# Mutational analysis of a nanobody designed against bacterial 8-oxo-dGTP diphosphatase

Target, a bacterial 8-oxo-dGTP diphosphatase: MKKVEVVAAILMHNDEILCAQRAENKLEYISKKFEFPGGKIEAGETHQEALKRELQEELDINPEINELYLTVVHQYPDFELTMHSFVCKMPNRKITLKEHISYVWLKKEDFLELDWAAADLPIVYKMMQDE

Starting nanobody (numbered sequentially, not by an antibody scheme): EVQLVESGGGLVQTGGSLRLSCTASGSILRFRLMGWYRQVPGTQYELVAGILRSGSTVYEDSVKGRFTISRDNAKNTLYLQMNSLKPEDTGMYYCAGLSKSTLDYSWGQGTQVTVSS

Modelled complex:
């Protein structure tokens, strides 16, 4: 089983969280699903270094990386994903999509209106339960 | 495929109002999110105002309190009431919807809003 380790950002502005839609992918279970932005940890990177790099590459932003929120281990049909999600507070909602096909800033109570990638759902559910 | 047709754009003075309409050729309940988008310089469209299937609304910061999105499900029509218009609100406004079945967006052709000083 191929194993992949990634970092993800819970980008916050006030009470709204960035929900980003993935581009079309040959793997149907992630194709065009919503996610928390991030990507693979490369050799020699800390989690913070990987996430800063990915946020710059994907969204053209450089927020402070705050606390670890949740680590998810998820079995997809083709690989096992370990995802470390971090809270990242934003001074505003300005982003530039470089890879995602759409986005929306939502309050957590509206999260289930979207179709999330399966690995992101534990984060979604935890946020909806947390105060 | 559902077609979206916008109307209601035009020229208006600063402080004025416009109401945009977007009529769909089929049920708008097929969309998880419908909204009014304005094109950012380059290729990126930004959501000005959106409405979820549940009826919850979202707004760009610069329009909160001035714009109101609404819909009439029976008429398959989306509305944007634009009040206290400013020159910076000038642009091409597109109606769009995120299909729950395909996860693709359907787009209208746009309606021009021009706010003079």
């Amino acid at each position: 089983m191929k194993k992949v380790e990634v970092v993800a950002a819970i980008l916050m502005h006030n009470d709204e969280i960035l929900c980003a839609q993935r581009a079309e992918n040959k793997l149907e279970y992630i194709s065009k699903k919503f996610e928390f932005p991030g990507g693979k940890i490369e050799a020699g990177e800390t989690h913070q270094e990987a996430l800063k790099r990915e946020l710059q590459e994907e969204l053209d932003i450089n927020p402070e990386i705050n606390e670890l929120y949740l680590t998810v281990v998820h079995q997809y049909p083709d690989f096992e994903l370990t995802m470390h999600s971090f809270v990242c507070k934003m001074p505003n909602r300005k982003i530039t999509l470089k890879e995602h096909i759409s986005y929306v800033w939502l309050k957590k109570e509206d999260f289930l209106e979207l179709d999330w990638a399966a690995a992101d759902l534990p984060i979604v559910y935890k946020m909806m339960q947390d105060e | 495929e559902v077609q979206l047709v916008e109307s209601g754009g035009g020229l208006v003075q600063t402080g004025g109002s416009l109401r945009l309409s977007c009529t769909a050729s089929g049920s708008i309940l097929r969309f998880r999110l419908m909204g009014w988008y304005r094109q950012v310089p380059g290729t990126q469209y930004e959501l000005v105002a959106g409405i979820l299937r549940s009826g919850s609304t979202v707004y760009e910061d610069s329009v909160k309190g001035r714009f109101t999105i609404s819909r009439d499900n029976a008429k398959n029509t989306l509305y944007l009431q634009m009040n206290s218009l400013k020159p910076e609100d000038t642009g091409m406004y597109y109606c769009a919807g995120l299909s729950k079945s395909t996860l693709d967006y359907s787009w209208g052709q746009g309606t021009q809003v021009t706010v003079s000083s």

All structures and binding outcomes below were predicted computationally, and none was measured experimentally.

## 1. L52N

Leu52, in the binder's CDR2, lay against target Leu106, Asp110 and Glu113. The predicted effect of L52N on binding was severely detrimental. The variant could not be placed reliably on the target, probably because a polar amide could not replace leucine's hydrophobic contact. The starting design remained the baseline.

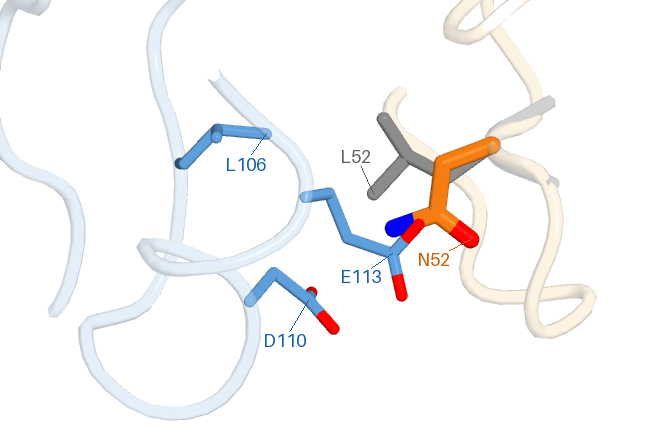
L52N laid onto the baseline's pose near target Leu106, Asp110 and Glu113, with the old side chain gray, the new one orange and target residues blue. Here and below, any dashes link polar atoms that lie close in one sampled model; the text goes by what most predictions agree on, which may be fewer bonds.

## 2. L52P, S54Y, T102F and Y105W

Besides replacing Leu52, this variant changed binder Ser54 (CDR2), which hydrogen-bonded to target Glu113, and two CDR3 residues: Thr102, whose backbone bonded to target Lys32, and Tyr105, which rested on target Ser102. Together, the mutations sharply reduced predicted binding, and the variant was discarded. No dependable binding mode emerged. Losing Leu52 may have been enough, but the four effects could not be separated.

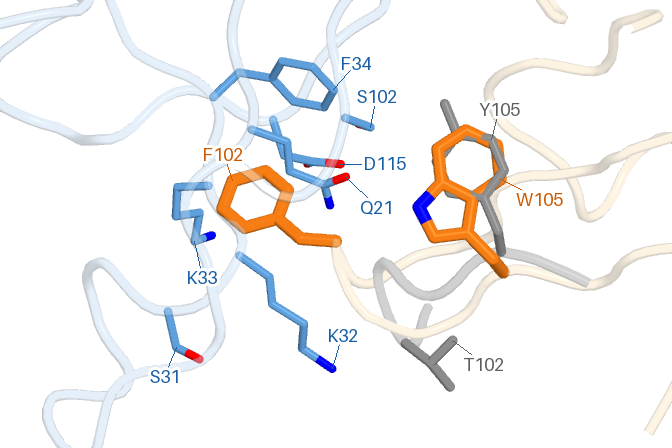
T102F and Y105W laid onto the baseline's pose, with target Gln21, Lys32, Phe34 and Ser102.

## 3. L52R, S56Y, T102W and D104Y

Binder Leu52 and Thr102 were mutated alongside Ser56 (CDR2), which hydrogen-bonded to target Asp110, and Asp104 (CDR3), which formed a salt bridge with target Lys32. This variant was expected to bind much more weakly than the baseline and was dropped. Its position on the target was uncertain. Added bulk and the loss of both leucine and the salt bridge were all plausible causes.

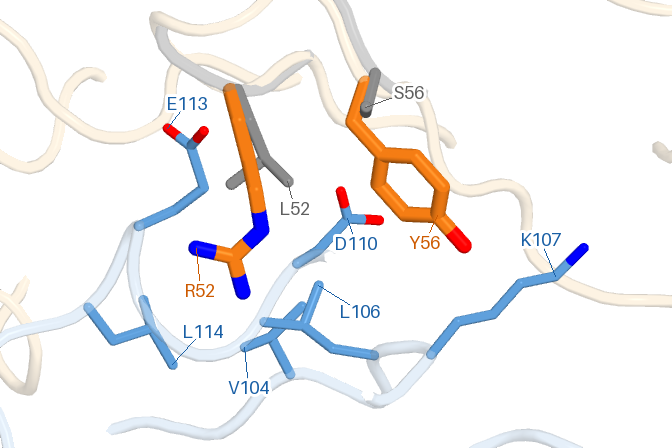
L52R and S56Y laid onto the baseline's pose, with target Leu106, Asp110 and Glu113.

## 4. Y105W

The binder's Tyr105 sat against Ser102 in a target strand. Taken on its own, Y105W appeared to favor binding in the prediction, and it entered the baseline. Tryptophan kept the contact and added hydrogen bonds to target Gln21 and Ser102. Its broad ring and indole NH probably suited this polar surface by combining packing with hydrogen bonding.

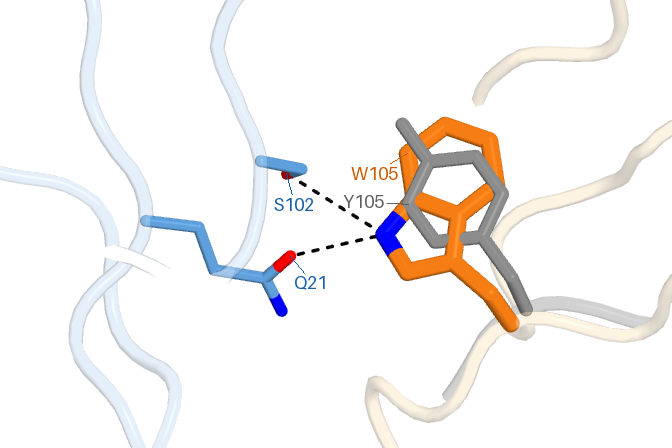
Y105W with target Gln21 and Ser102.

## 5. R32K, R53Y, Y59N and L103F

Binder Arg32 (CDR1) formed a salt bridge with target Asp115. In CDR2, Arg53 grazed target Glu113, and the Tyr59 backbone bonded to target Arg93. Leu103 (CDR3) made a backbone hydrogen bond to target Gln21 and contacted target Lys32, Lys33 and Asp115. Predicted affinity after these mutations was greatly reduced, so the baseline stood.

The contacts did not explain the decline. The new residues at binder positions 32, 59 and 103 kept their predecessors' interactions, Tyr53 added a backbone hydrogen bond to target Glu113, and binder Gln44 and Leu52 gained packing.

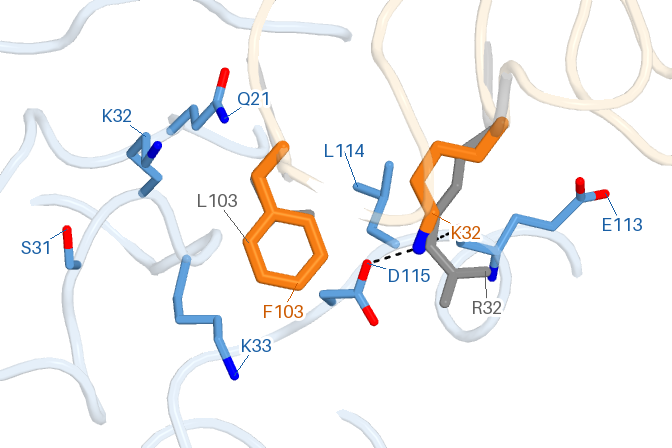
L103F and R32K with target Gln21, Lys32, Lys33 and Asp115.

## 6. I28L, K100A, S101A and L103N

Binder Ile28 (CDR1) and Ser101 (CDR3) had no persistent target contacts, Lys100 (CDR3) only brushed target Asp115, and Leu103 lay against target Lys32, Lys33 and Asp115. With these mutations, the binder was predicted to bind better, and all four were carried forward.

Asn103 kept the backbone bond to target Gln21 and the contact with target Lys32, while adding hydrogen bonds to that lysine's backbone and to Asp115. Binder Arg32 exchanged its Asp115 salt bridge for a bond to the target's Glu113 backbone and contact with Leu114, and binder Thr102 lost its backbone bond. Leu28, Ala100 and Ala101 made no lasting contacts. An amide plausibly suited the charged surroundings of position 103, although this variant did not isolate its contribution.

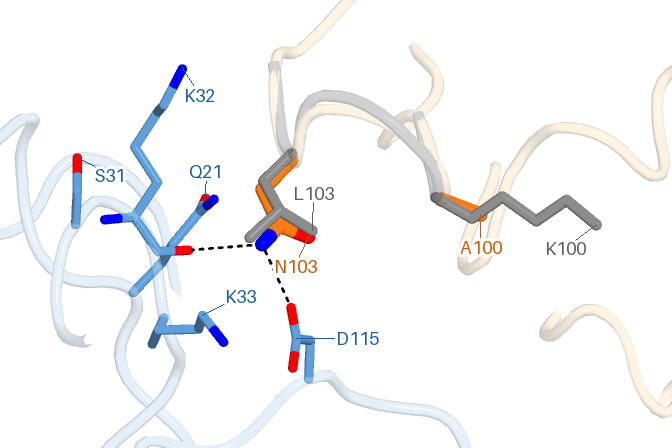
L103N and K100A with target Gln21, Lys32, Lys33 and Asp115.

## 7. L52N

In the updated baseline, binder Leu52 still contacted target Leu106, Asp110 and Glu113. The computed effect of L52N was again strongly detrimental, and leucine was kept. The complex could not be modelled with confidence, suggesting that the gains elsewhere could not compensate for losing this hydrophobic contact.

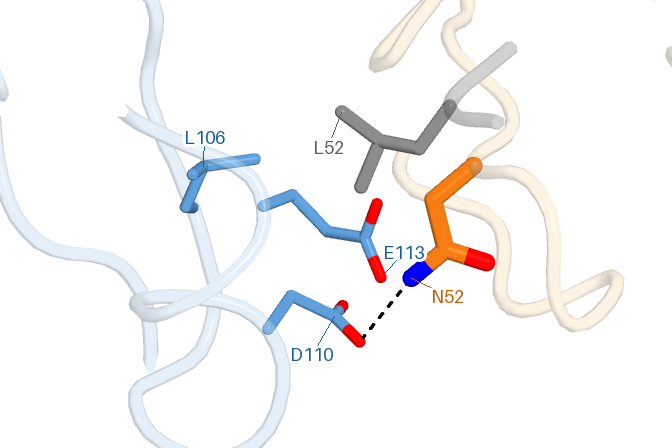
L52N with target Leu106, Asp110 and Glu113.

## 8. A101S

This mutation restored the original serine at binder position 101, where alanine had no regular target contact. It did essentially nothing to predicted binding, and alanine stayed. Serine also made no stable contact, so S101A had probably contributed little to variant 6.

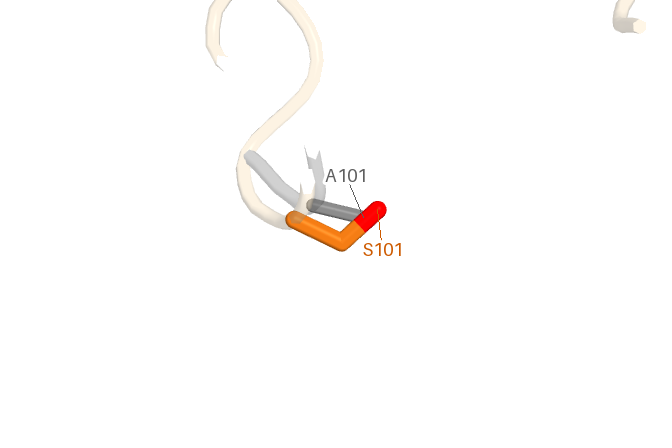
A101S, with no target residue close enough to be drawn.

## 9. S56F, Y59D, L98S and D104R

Binder Ser56 bonded to target Asp110, Tyr59 now only skimmed target Arg93, Leu98 (CDR3) leaned on target Phe34, and Asp104 paired with target Lys32. The variant was predicted to bind far more weakly than the baseline and was set aside. No reliable complex was obtained. Removing a hydrogen bond, shrinking a hydrophobic contact and placing arginine opposite a lysine could each have contributed.

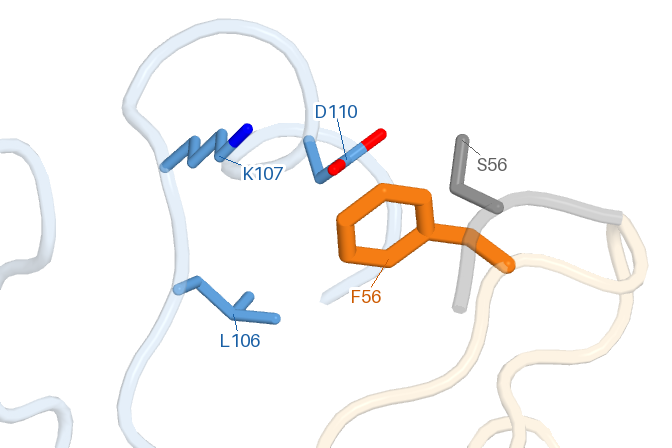
S56F with target Leu106, Lys107 and Asp110.

## 10. S54D

Binder Ser54 hydrogen-bonded to target Glu113 through both backbone and side chain. Taken alone, S54D appeared to disfavor predicted binding strongly and was not adopted. Aspartate still touched Glu113 but lost both bonds. It also brought a negative charge close to target Asp110 and Glu113, making repulsion from this acidic helix the likely cause.

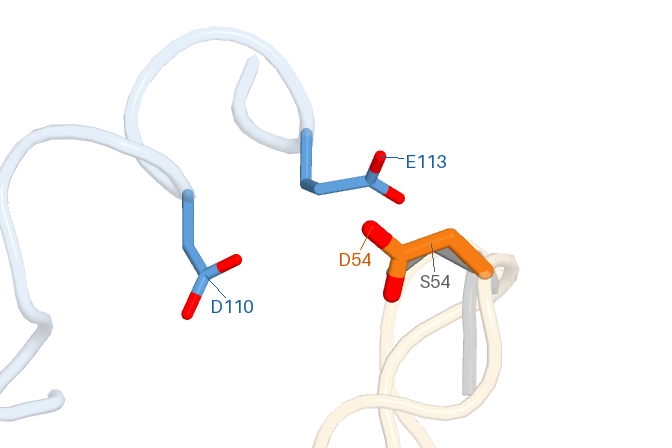
S54D with target Asp110 and Glu113.

## 11. N103Y

Binder Asn103 hydrogen-bonded to target Gln21, Asp115 and the Lys32 backbone. Modelled affinity after N103Y was much lower, and asparagine was retained. Tyrosine kept only the Gln21 bond and rested against target Lys32, Lys33 and Asp115. The binder's Arg32 salt bridge and Thr102 backbone bond returned, but apparently did not compensate. A compact amide seemed to suit this site better than a bulky ring, consistent with the result for the phenylalanine-containing variant 5.

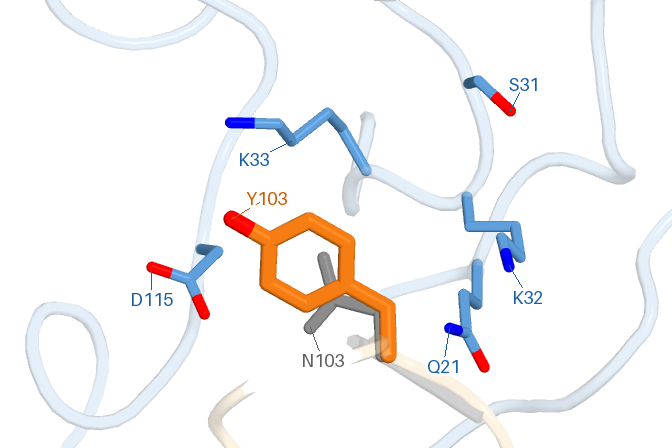
N103Y with target Gln21, Lys32, Lys33 and Asp115.

## 12. L52H

Histidine replaced the binder leucine that lay against target Leu106, Asp110 and Glu113. With L52H, the binder ended up with far worse predicted binding, and the baseline was unchanged. No well-defined docking arrangement was found. The flat, polar ring presumably could not reproduce leucine's fit against the target's own leucine.

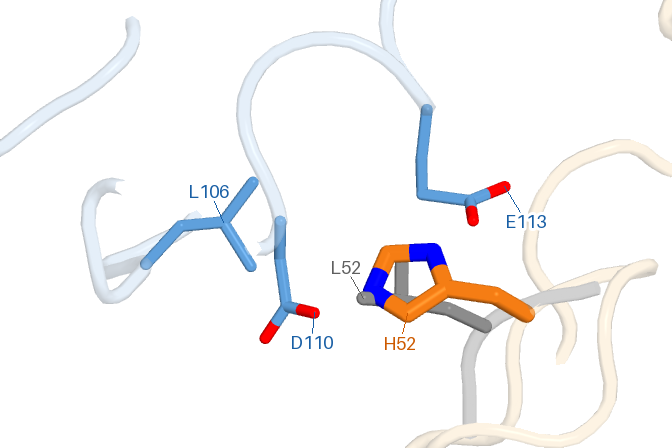
L52H with target Leu106, Asp110 and Glu113.

## 13. Y59Q

Binder Tyr59 made only marginal contact with target Arg93. The predicted effect of Y59Q was neutral, and tyrosine was kept. The Gln59 backbone bonded to Arg93, while binder Thr102 regained its backbone bond and Ser54 lost its own. These changes involved the binder's main chain, suggesting that the side chain at position 59 mattered little.

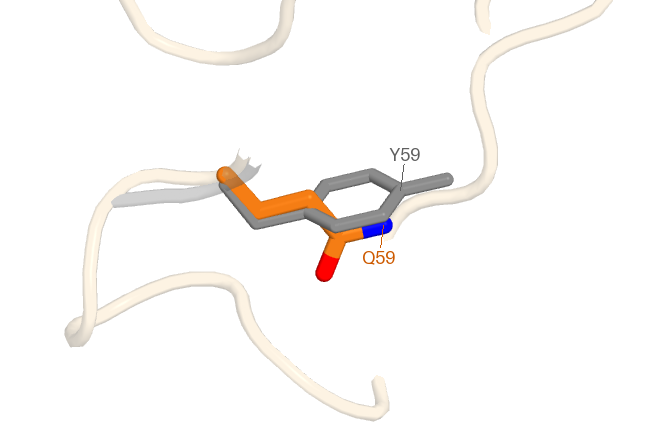
Y59Q, with no target residue near enough to be shown.

## 14. S56Y

The binder's Ser56 hydrogen-bonded to target Asp110. Relative to the baseline, S56Y greatly reduced predicted binding and was discarded. Tyrosine lay against Asp110 without bonding to it, and binder Ser54 lost its side-chain bond to target Glu113. The ring was probably too large to preserve CDR2's close fit to the helix. Variants 3 and 9 had also carried aromatic residues here.

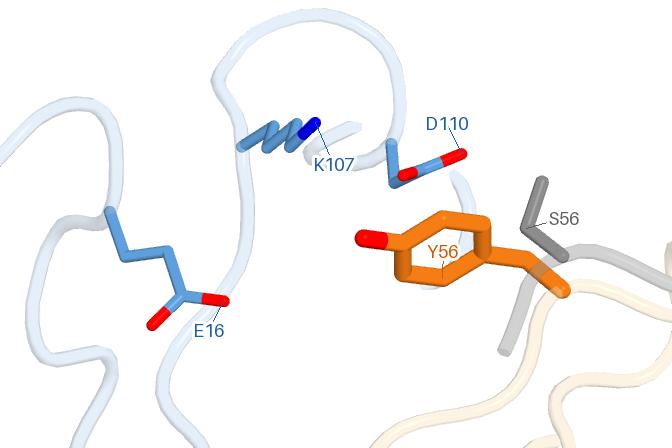
S56Y with target Glu16, Lys107 and Asp110.

## 15. S54N

Asparagine replaced binder Ser54, which made two hydrogen bonds to target Glu113. The variant was expected to bind on par with the baseline, which was retained. Asn54 kept the backbone bond, lay against Glu113 and formed a hydrogen bond to target Asp110. Because asparagine resembles aspartate in size, this result pointed to charge as the problem with S54D.

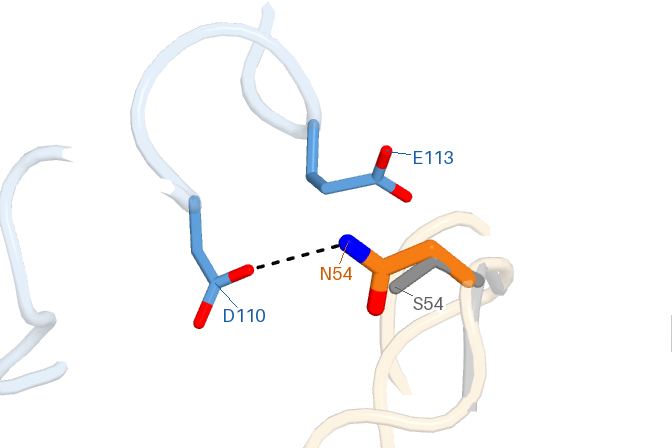
S54N with target Asp110 and Glu113.

## 16. T102S

Binder Thr102 had only slight contact with target Lys32. On its own, T102S appeared binding-neutral in the prediction and was not carried forward. Serine made the same glancing contact, so threonine's methyl group probably added little.

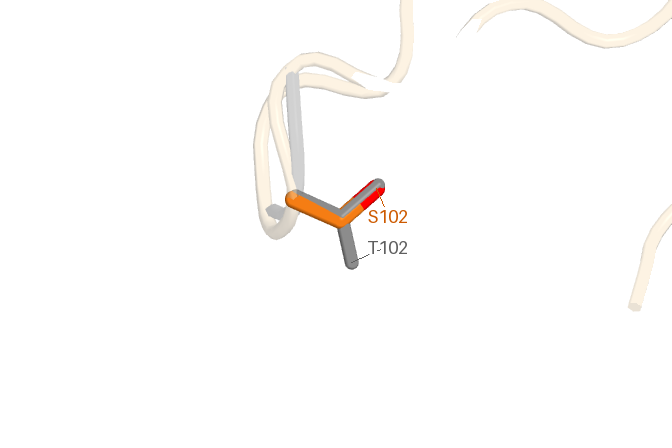
T102S, with no target residue close enough to appear.

## 17. S54A

This mutation removed the hydroxyl through which binder Ser54 bonded to target Glu113. Predicted affinity after S54A was essentially unchanged, and serine stayed. Alanine retained only the backbone bond to Glu113, suggesting that the side-chain bond was dispensable.

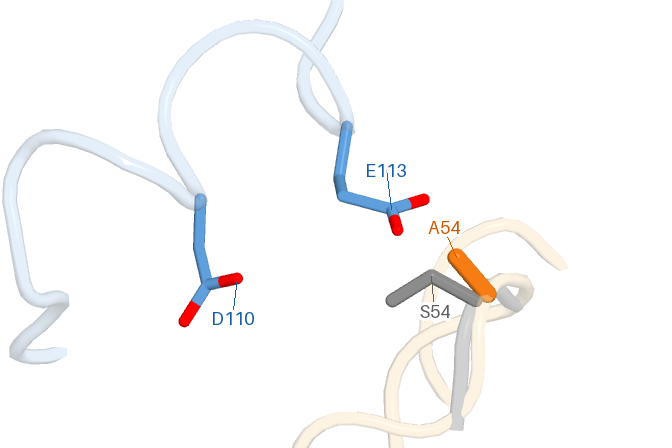
S54A with target Asp110 and Glu113.

## Final design and interface preferences

The best design was variant 6, which carried I28L, K100A, S101A, L103N and Y105W. It was predicted to bind far better than the starting nanobody, with a confidently modelled interface.

Final sequence: EVQLVESGGGLVQTGGSLRLSCTASGSLLRFRLMGWYRQVPGTQYELVAGILRSGSTVYEDSVKGRFTISRDNAKNTLYLQMNSLKPEDTGMYYCAGLSAATNDWSWGQGTQVTVSS

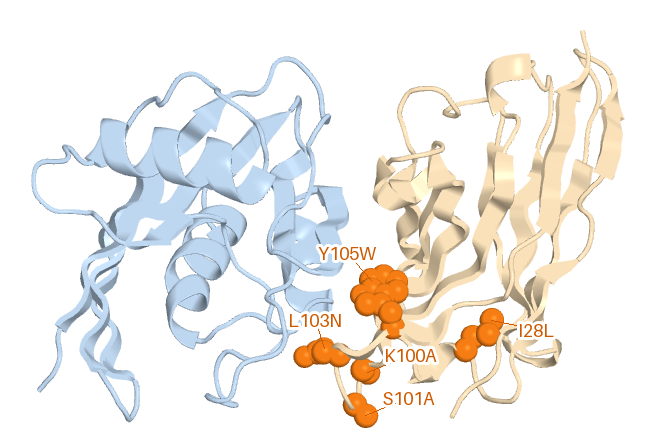
The final complex, with the target pale blue, the binder pale orange and side chains that differ from the start as orange spheres.

Against target Leu106 and the acidic helix bearing Asp110 and Glu113, the predictions favored a hydrophobic leucine at binder position 52 and a small hydrogen-bonding serine at 56. Position 54 accepted the small, uncharged serine, asparagine or alanine. In CDR3, they favored asparagine at 103, bonding to target Asp115 and the Lys32 backbone, and tryptophan at 105, bonding to target Gln21 and Ser102. Binder positions 59, 101 and 102 tolerated the single substitutions tried.

Other contacts persisted but were never tested individually. Binder Arg32 engaged target Glu113 through Asp115, and Leu33 and Leu98 made hydrophobic contacts with target Val104 and Phe34, respectively. Binder Gln44 bonded to the backbone of target Ile95 and Leu97, while Asp61 and Asp104 formed salt bridges with target Arg93 and Lys32, respectively.

Overall, the predictions favored keeping a hydrophobic anchor among well-placed hydrogen bonds, and avoiding polar replacements at binder position 52, negative charge at 54, and bulky aromatic rings at 56 and 103.